Researcher: The target is a DMP19 family protein from Sorangiineae bacterium MSr11367, possibly a single domain: MAKRSPYLVKRPTKPLNDEHLIRAVLETMWQSVEIHGDYDDLRAGLILATPGQVAVFAVRWCDHEVCNGGFHQLFYNSTGILFPEAVQGLQQIGATDYASFFSQAASLLPSADVPRDRDERIRLLERVPYELWKKQIKPVEDAYYALRRTGTTVERHAARYVEEHSEDFFDVEVLN

The starting design is a 64-residue minibinder: SRERDIRELKYLVKGFAKDVKKLTDLYENDDDEDEGALEKMFLASYIQWDAREIKKTIKRLKAS

Here is the predicted structure of the unmutated complex.
């Protein structure tokens, strides 16, 4: 029995821009991988994915949170369960500055690790006065958004990675 | 706790309303370019999750 990710998608017949390419490769994982449950639910979905699929999935979810509401929102919301995969994924796709920003944000929590459990993350956030959080995170978020404005985006890194590692994302015909 | 559940419910309702507004704004600007395709996907996921969590939180408050 050949080992194939169930999340592989059909290769597009025409070129796609970065956003559309990422959407295409995430289409099946989106339906199947549960981020809003506990870690057992997440792990059950991720163990079936290729390393590239895990990376792109995690970084896009987490980058979206940061772009929408900063690192506080990332840690507060369900998406924070993906934080370990996102840090590793950012390194893997060559987005090392973004990985550094993630690590700097995590260092502001009163914990050695970012917990998988949402309730635990919320309790850690509650231990940091919000006005102090805002002051400490501001330079990290300013640098994050400034890097994005140069065009060096997580999306750009992810799309390049997809193109360079197509076997992780697109169906390959198995010959007998 | 009851106090945590009240805070969670307020957060969920605020996030739900914000995300619904963003999603409807995206569809109202229907330009067929698919520039917001990934954003629509993220918003839809969170709107559905928020609705489920709101229901759960209300159940916990009723049981307290």
């Amino acid at each position: 029995m050949a080992k194939r990710s169930p999340y592989l998608v059909k290769r597009p017949t025409k070129p796609l821009n970065d956003e559309h390419l990422i959407r295409a490769v995430l289409e099946t994982m989106w339906q199947s991988v549960e981020i809003h449950g506990d870690y057992d639910d997440l792990r059950a979905g991720l163990i079936l994915a290729t390393p590239g699929q895990v990376a792109v999935f995690a970084v896009r979810w987490c980058d979206h949170e940061v772009c929408n509401g900063g690192f506080h929102q990332l840690f507060y919301n369900s998406t924070g369960i993906l934080f370990p995969e996102a840090v590793q994924g950012l390194q893997q796709i060559g987005a090392t500055d973004y990985a550094s920003f993630f690590s700097q944000a995590a260092s502001l929590l009163p914990s050695a690790d970012v917990p998988r459990d949402r309730d635990e993350r919320i309790r850690l956030l509650e231990r940091v006065p919000y006005e102090l959080w805002k002051k400490q995170i501001k330079p990290v978020e300013d640098a994050y958004y400034a890097l994005r404005r140069t065009g060096t985006t997580v999306e750009r890194h992810a799309a390049r990675y997809v193109e360079e590692h197509s076997e992780d994302f697109f169906d390959v015909e198995v010959l007998n | 706790s009851r106090e945590r559940d009240i805070r969670e419910l307020k957060y969920l309702v605020k996030g739900f309303a914000k995300d619904v507004k963003k999603l409807t704004d995206l569809y109202e600007n229907d330009d067929d370019e698919d520039e917001g395709a990934l954003e629509k996907m993220f918003l839809a996921s969170y709107i559905q999750w928020d609705a489920r969590e709101i229901k759960k939180t209300i159940k916990r408050l009723k049981a307290s």

Where do they meet?

Modeller: On a mostly helical surface. The binder's first helix reaches target Tyr76, Asn77, Arg118 and Glu126, its loop touches His20, and its second helix lies against Arg23, Trp30, His36, Trp61 and His64. All structures and outcomes here are computed predictions, not laboratory measurements.

Researcher: What does Gly36→Asn do in the binder's loop?

Modeller: It is expected to reduce affinity. Gly36 has no steady target contact, yet the mutant cannot be placed with confidence. Perhaps the loop needs a backbone shape that glycine adopts more easily.

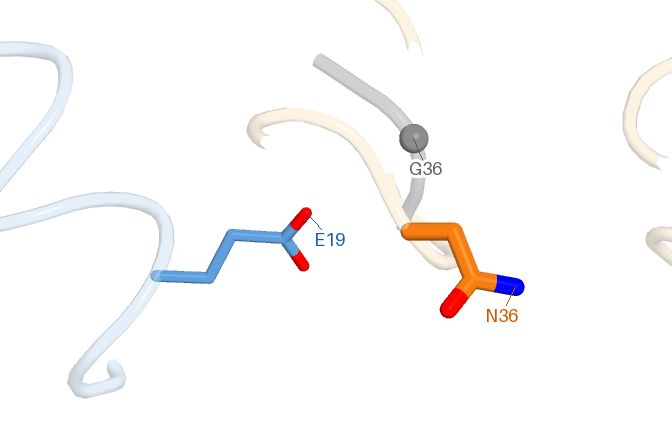
Gly36→Asn near target Glu19, with the old side chain gray, the new one orange and target residues blue. The close-ups each come from a single predicted structure, whose polar contacts are dashed; the discussion ignores those that don't recur across predictions.

Researcher: And Glu8→Trp, in the first helix?

Modeller: This mutant is a poorer predicted binder. Glu8 hydrogen-bonds to target Tyr76 and forms a salt bridge with Arg118. Bulky, neutral tryptophan cannot supply that charge pairing, which may be why no reliable pose emerges.

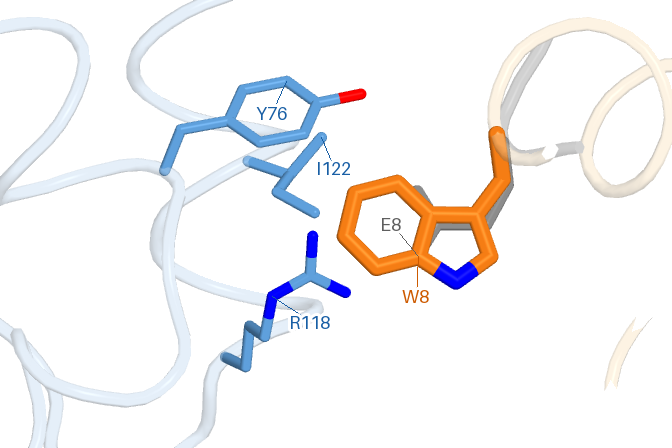
Glu8→Trp with target Tyr76, Arg118 and Ile122.

Researcher: What about Tyr11→Asn, a turn along?

Modeller: Predicted affinity falls. Tyr11 rests against target Tyr76 and hydrogen-bonds to Asn77. Asparagine probably lacks the reach to do both, though the mutant's placement is uncertain.

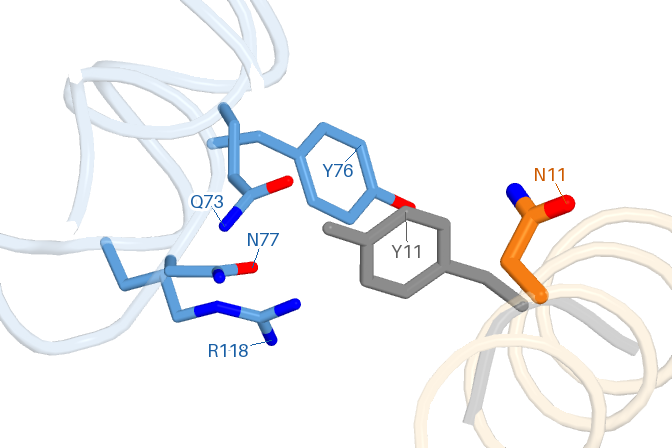
Tyr11→Asn, overlaid on the earlier pose, with target Gln73, Tyr76, Asn77 and Arg118.

Researcher: Leu38→Gln, in the second helix?

Modeller: The edit is expected to reduce affinity and leaves no dependable pose. Leu38 lies against target Glu19 and Arg23. Although charged, both have hydrocarbon stems, which may suit leucine better than a polar amide.

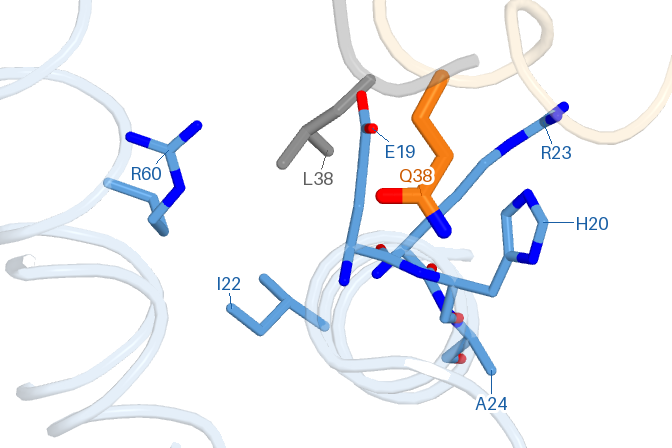
Leu38→Gln, overlaid on the earlier pose, with target Glu19, Ile22, Arg23 and their neighbours.

Researcher: How does Asp19→Asn fare, in the first helix?

Modeller: It is a better predicted binder and becomes the parent sequence. Asp19 has no steady partner, whereas Asn19, whose amide can donate as well as accept, hydrogen-bonds to target Asn68. Binder Lys18, Lys22 and Tyr46 also engage Asn68. This new cluster apparently outweighs the hydrogen bonds lost by binder Tyr11, Ser45 and Tyr46.

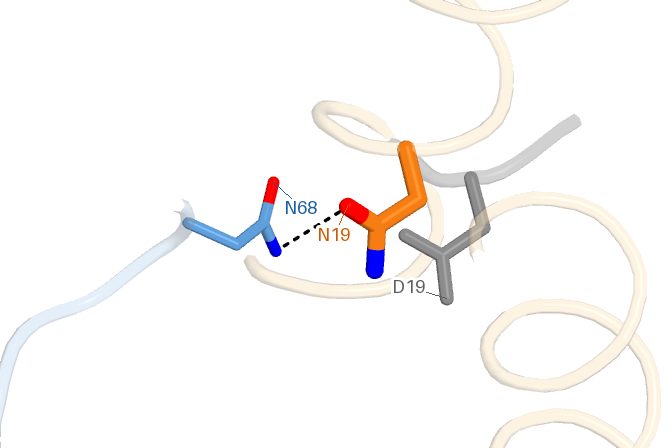
Asp19→Asn with target Asn68.

Researcher: Arg4→Gly, near the binder's N-terminus?

Modeller: Affinity is expected to drop. In the parent sequence, Arg4 forms a salt bridge with target Glu126, while glycine makes no steady contact and may also loosen the helix.

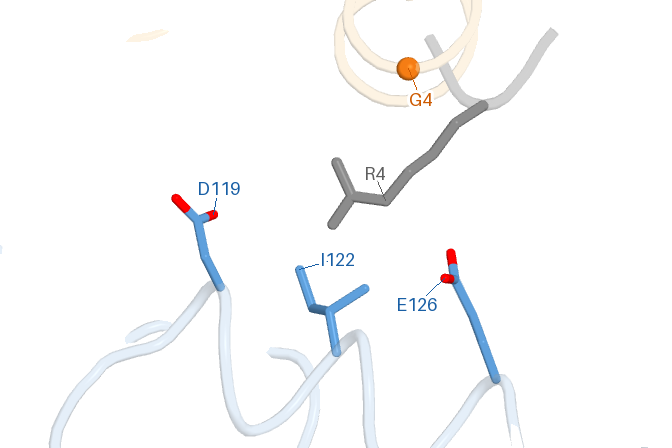
Arg4→Gly with target Asp119, Ile122 and Glu126.

Researcher: What happens with Ser45→Asp, in the second helix?

Modeller: It is expected to enhance affinity, so it joins Asn19 in the parent sequence. Ser45 only grazes target Trp30, His36 and Trp61. Aspartate hydrogen-bonds to His36 and sits against Trp61, probably helped by its longer reach and accepting oxygens. Binder Tyr11 regains its bond to target Asn77, although bonds to target His64 are lost.

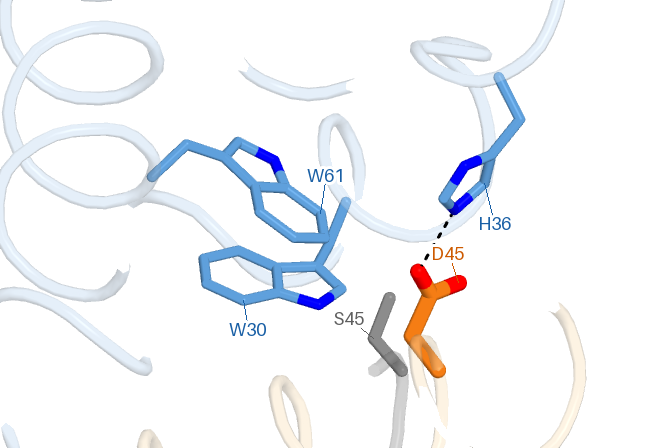
Ser45→Asp with target Trp30, His36 and Trp61.

Researcher: Leu12→Phe, in the first helix?

Modeller: That gives a poorer predicted binder. Leu12 has no steady target contact, and phenylalanine merely brushes target Arg118. Binder Arg4 comes near that like charge, and binder Tyr46 loses contacts with target His36, Asn77 and Thr79. The ring may shift the fit for little return.

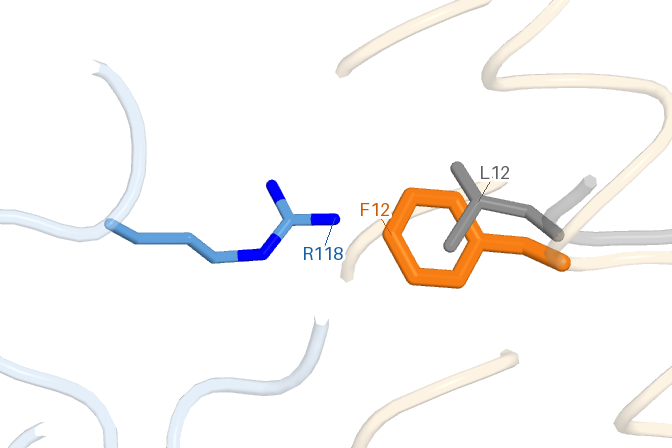
Leu12→Phe with target Arg118.

Researcher: And Arg7→Ser, on the same helix?

Modeller: This edit is expected to reduce affinity. Arg7 forms a salt bridge with target Glu126, and serine finds no lasting partner. Losing positive charge near that glutamate may be the cost.

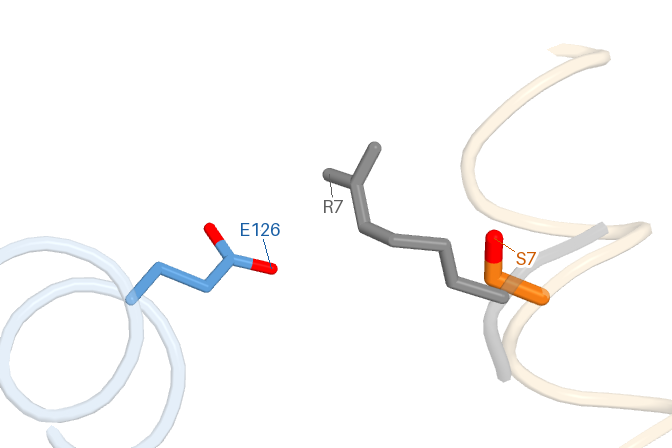
Arg7→Ser with target Glu126.

Researcher: What about Lys18→Leu?

Modeller: The mutant is a poorer predicted binder. Lys18 hydrogen-bonds to the backbone of target Asn68. Leucine's side chain has no donor and makes no steady contact, so this spot seems to need a polar tip.

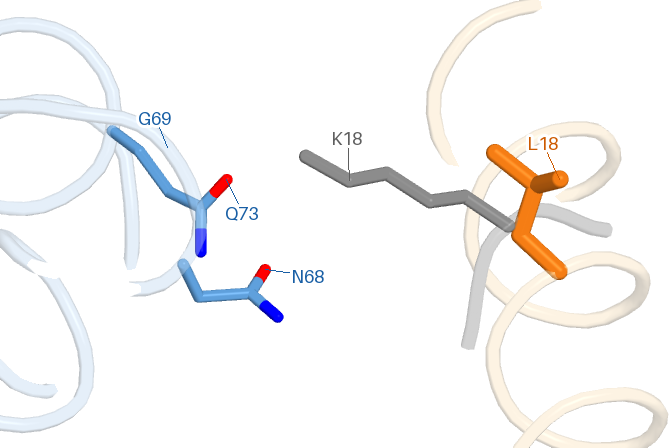
Lys18→Leu with target Asn68, Gly69 and Gln73.

Researcher: Gly15→Gln, midway along the first helix?

Modeller: It is expected to enhance affinity greatly and enters the parent sequence. Gly15 makes no steady contact, but glutamine reaches across to hydrogen-bond with target Asn77. Binder Lys18 adds a bond to target Gln73, and binder Lys22 bonds to Asn68's side chain and backbone, while Tyr46 leaves target Glu65. Glutamine plausibly both extends the polar network and steadies the helix.

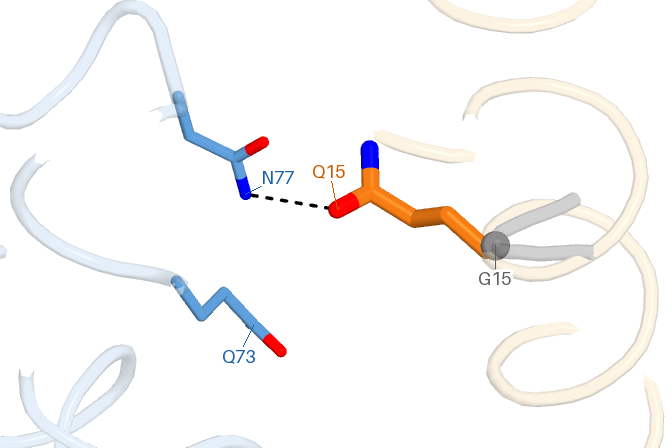
Gly15→Gln with target Gln73 and Asn77.

Researcher: Asp34→Glu, in the loop?

Modeller: Predicted affinity is about the same, and the parent sequence keeps aspartate. Glutamate gives up the packing against target His20 but retains the hydrogen bond to it. That bond comes from the binder's backbone, which may explain the tolerance.

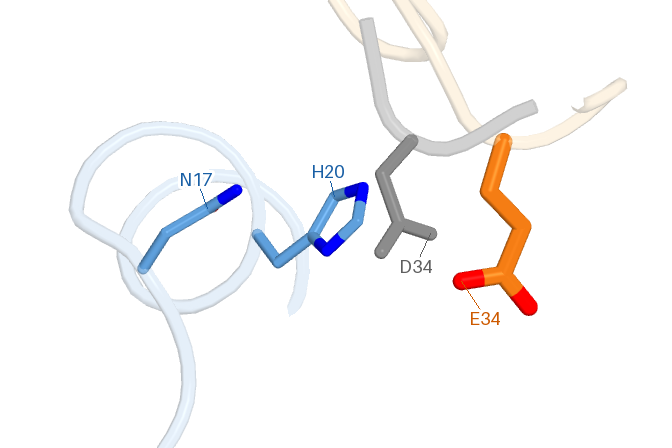
Asp34→Glu with target Asn17 and His20.

Researcher: How about Arg7→Lys?

Modeller: It is a comparable predicted binder, and Arg7 stays. Like serine, lysine loses the steady salt bridge with target Glu126, so that bridge alone cannot explain the difference between them. A nearby positive charge may be enough.

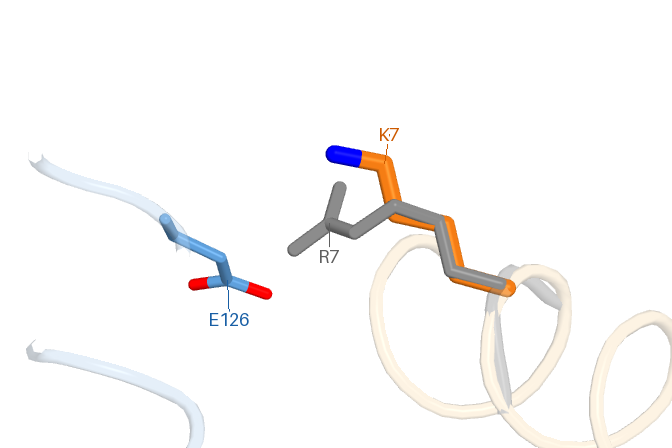
Arg7→Lys with target Glu126.

Researcher: And Glu8→Asn?

Modeller: Affinity is expected to fall sharply. Asparagine keeps the hydrogen bond to target Tyr76 but loses the salt bridge with Arg118, and binder Tyr11 trades target Asn77 for His72. Together with the tryptophan mutant, this suggests that the negative charge matters.

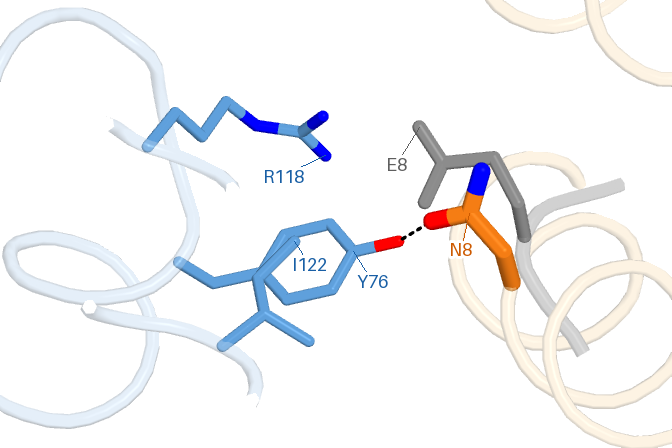
Glu8→Asn with target Tyr76, Arg118 and Ile122.

Researcher: What does Tyr11→Gln do?

Modeller: It makes a poorer predicted binder. Glutamine still leans on target Tyr76 but loses the hydrogen bond to Asn77. Neither amide tried here replaces tyrosine, presumably because its ring and hydroxyl serve both partners at once.

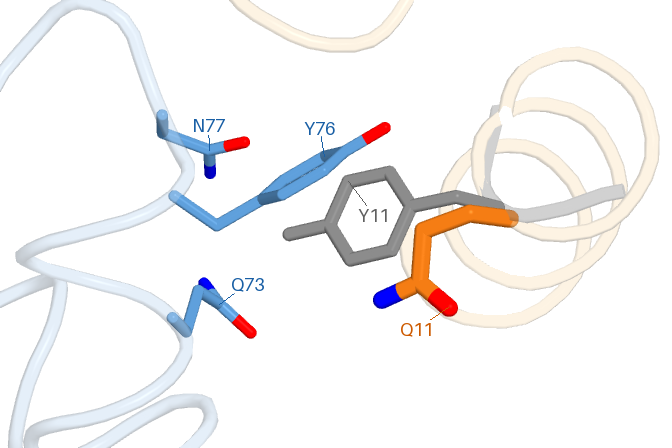
Tyr11→Gln with target Gln73, Tyr76 and Asn77.

Researcher: Lys18→Arg?

Modeller: This mutant is a much poorer predicted binder. Arginine keeps lysine's hydrogen bonds to target Gln73 and the Asn68 backbone, so its own contacts do not explain the drop. Its bulkier tip may disturb the fit, since binder Tyr11 loses its bond to target Asn77, Lys22 its packing against Asn68, and Leu43 its packing against His64.

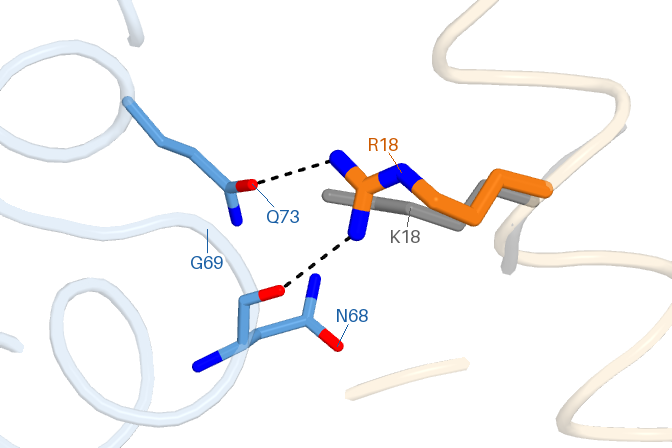
Lys18→Arg with target Asn68, Gly69 and Gln73.

Researcher: And Glu33→Ile, in the loop?

Modeller: It is expected to reduce affinity. Glu33 only skims target His20, and isoleucine has no steady contact. So small a change in contacts leaves the cause unclear.

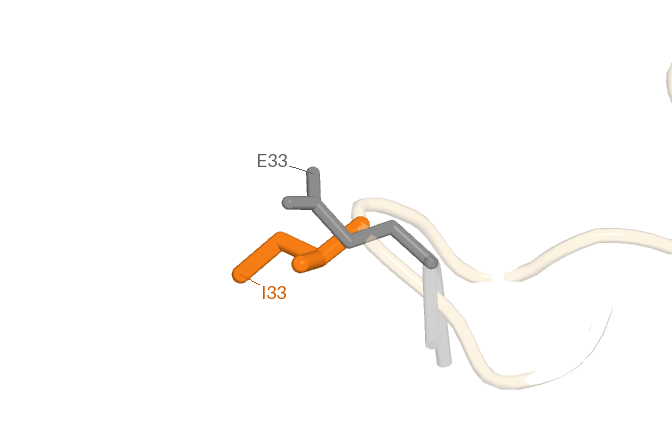
Glu33→Ile, with no target residue near enough to be drawn.

Researcher: Which design comes out best overall?

Modeller: The one carrying Asp19→Asn, Ser45→Asp and Gly15→Gln. It is a far better predicted binder than the start, with a confidently modelled interface: SRERDIRELKYLVKQFAKNVKKLTDLYENDDDEDEGALEKMFLADYIQWDAREIKKTIKRLKAS

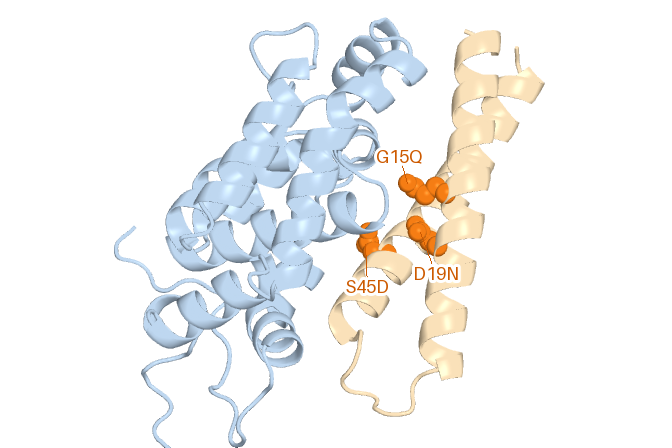
The final complex, with the target pale blue, the binder pale orange and side chains that differ from the start as orange spheres.

Researcher: So what does this target want from a binder?

Modeller: On the first helix, the predictions favor complementary charges: Glu8 facing target Arg118, and Arg4 plus arginine or lysine at position 7 facing target Glu126. They favor Tyr11 against target Tyr76 and Asn77, followed by a polar network in which Gln15, Lys18, Asn19 and Lys22 engage target Asn77, Gln73 and Asn68.

On the second helix, they favor hydrophobic Leu38 against target Glu19, Ile22 and Arg23, and Asp45 as a hydrogen-bond partner for target His36. Binder Met41, Phe42, Leu43, Tyr46 and Trp49 cover the surface around target Trp30, His36, Trp61 and His64, though no edit tests them.

The predictions argue against neutralizing binder positions 4, 7 or 8, putting amides at 11 or 38, enlarging Leu12, or replacing Lys18, even with arginine. In the loop, they tolerate either acidic residue at 34 but favor keeping Glu33 and Gly36.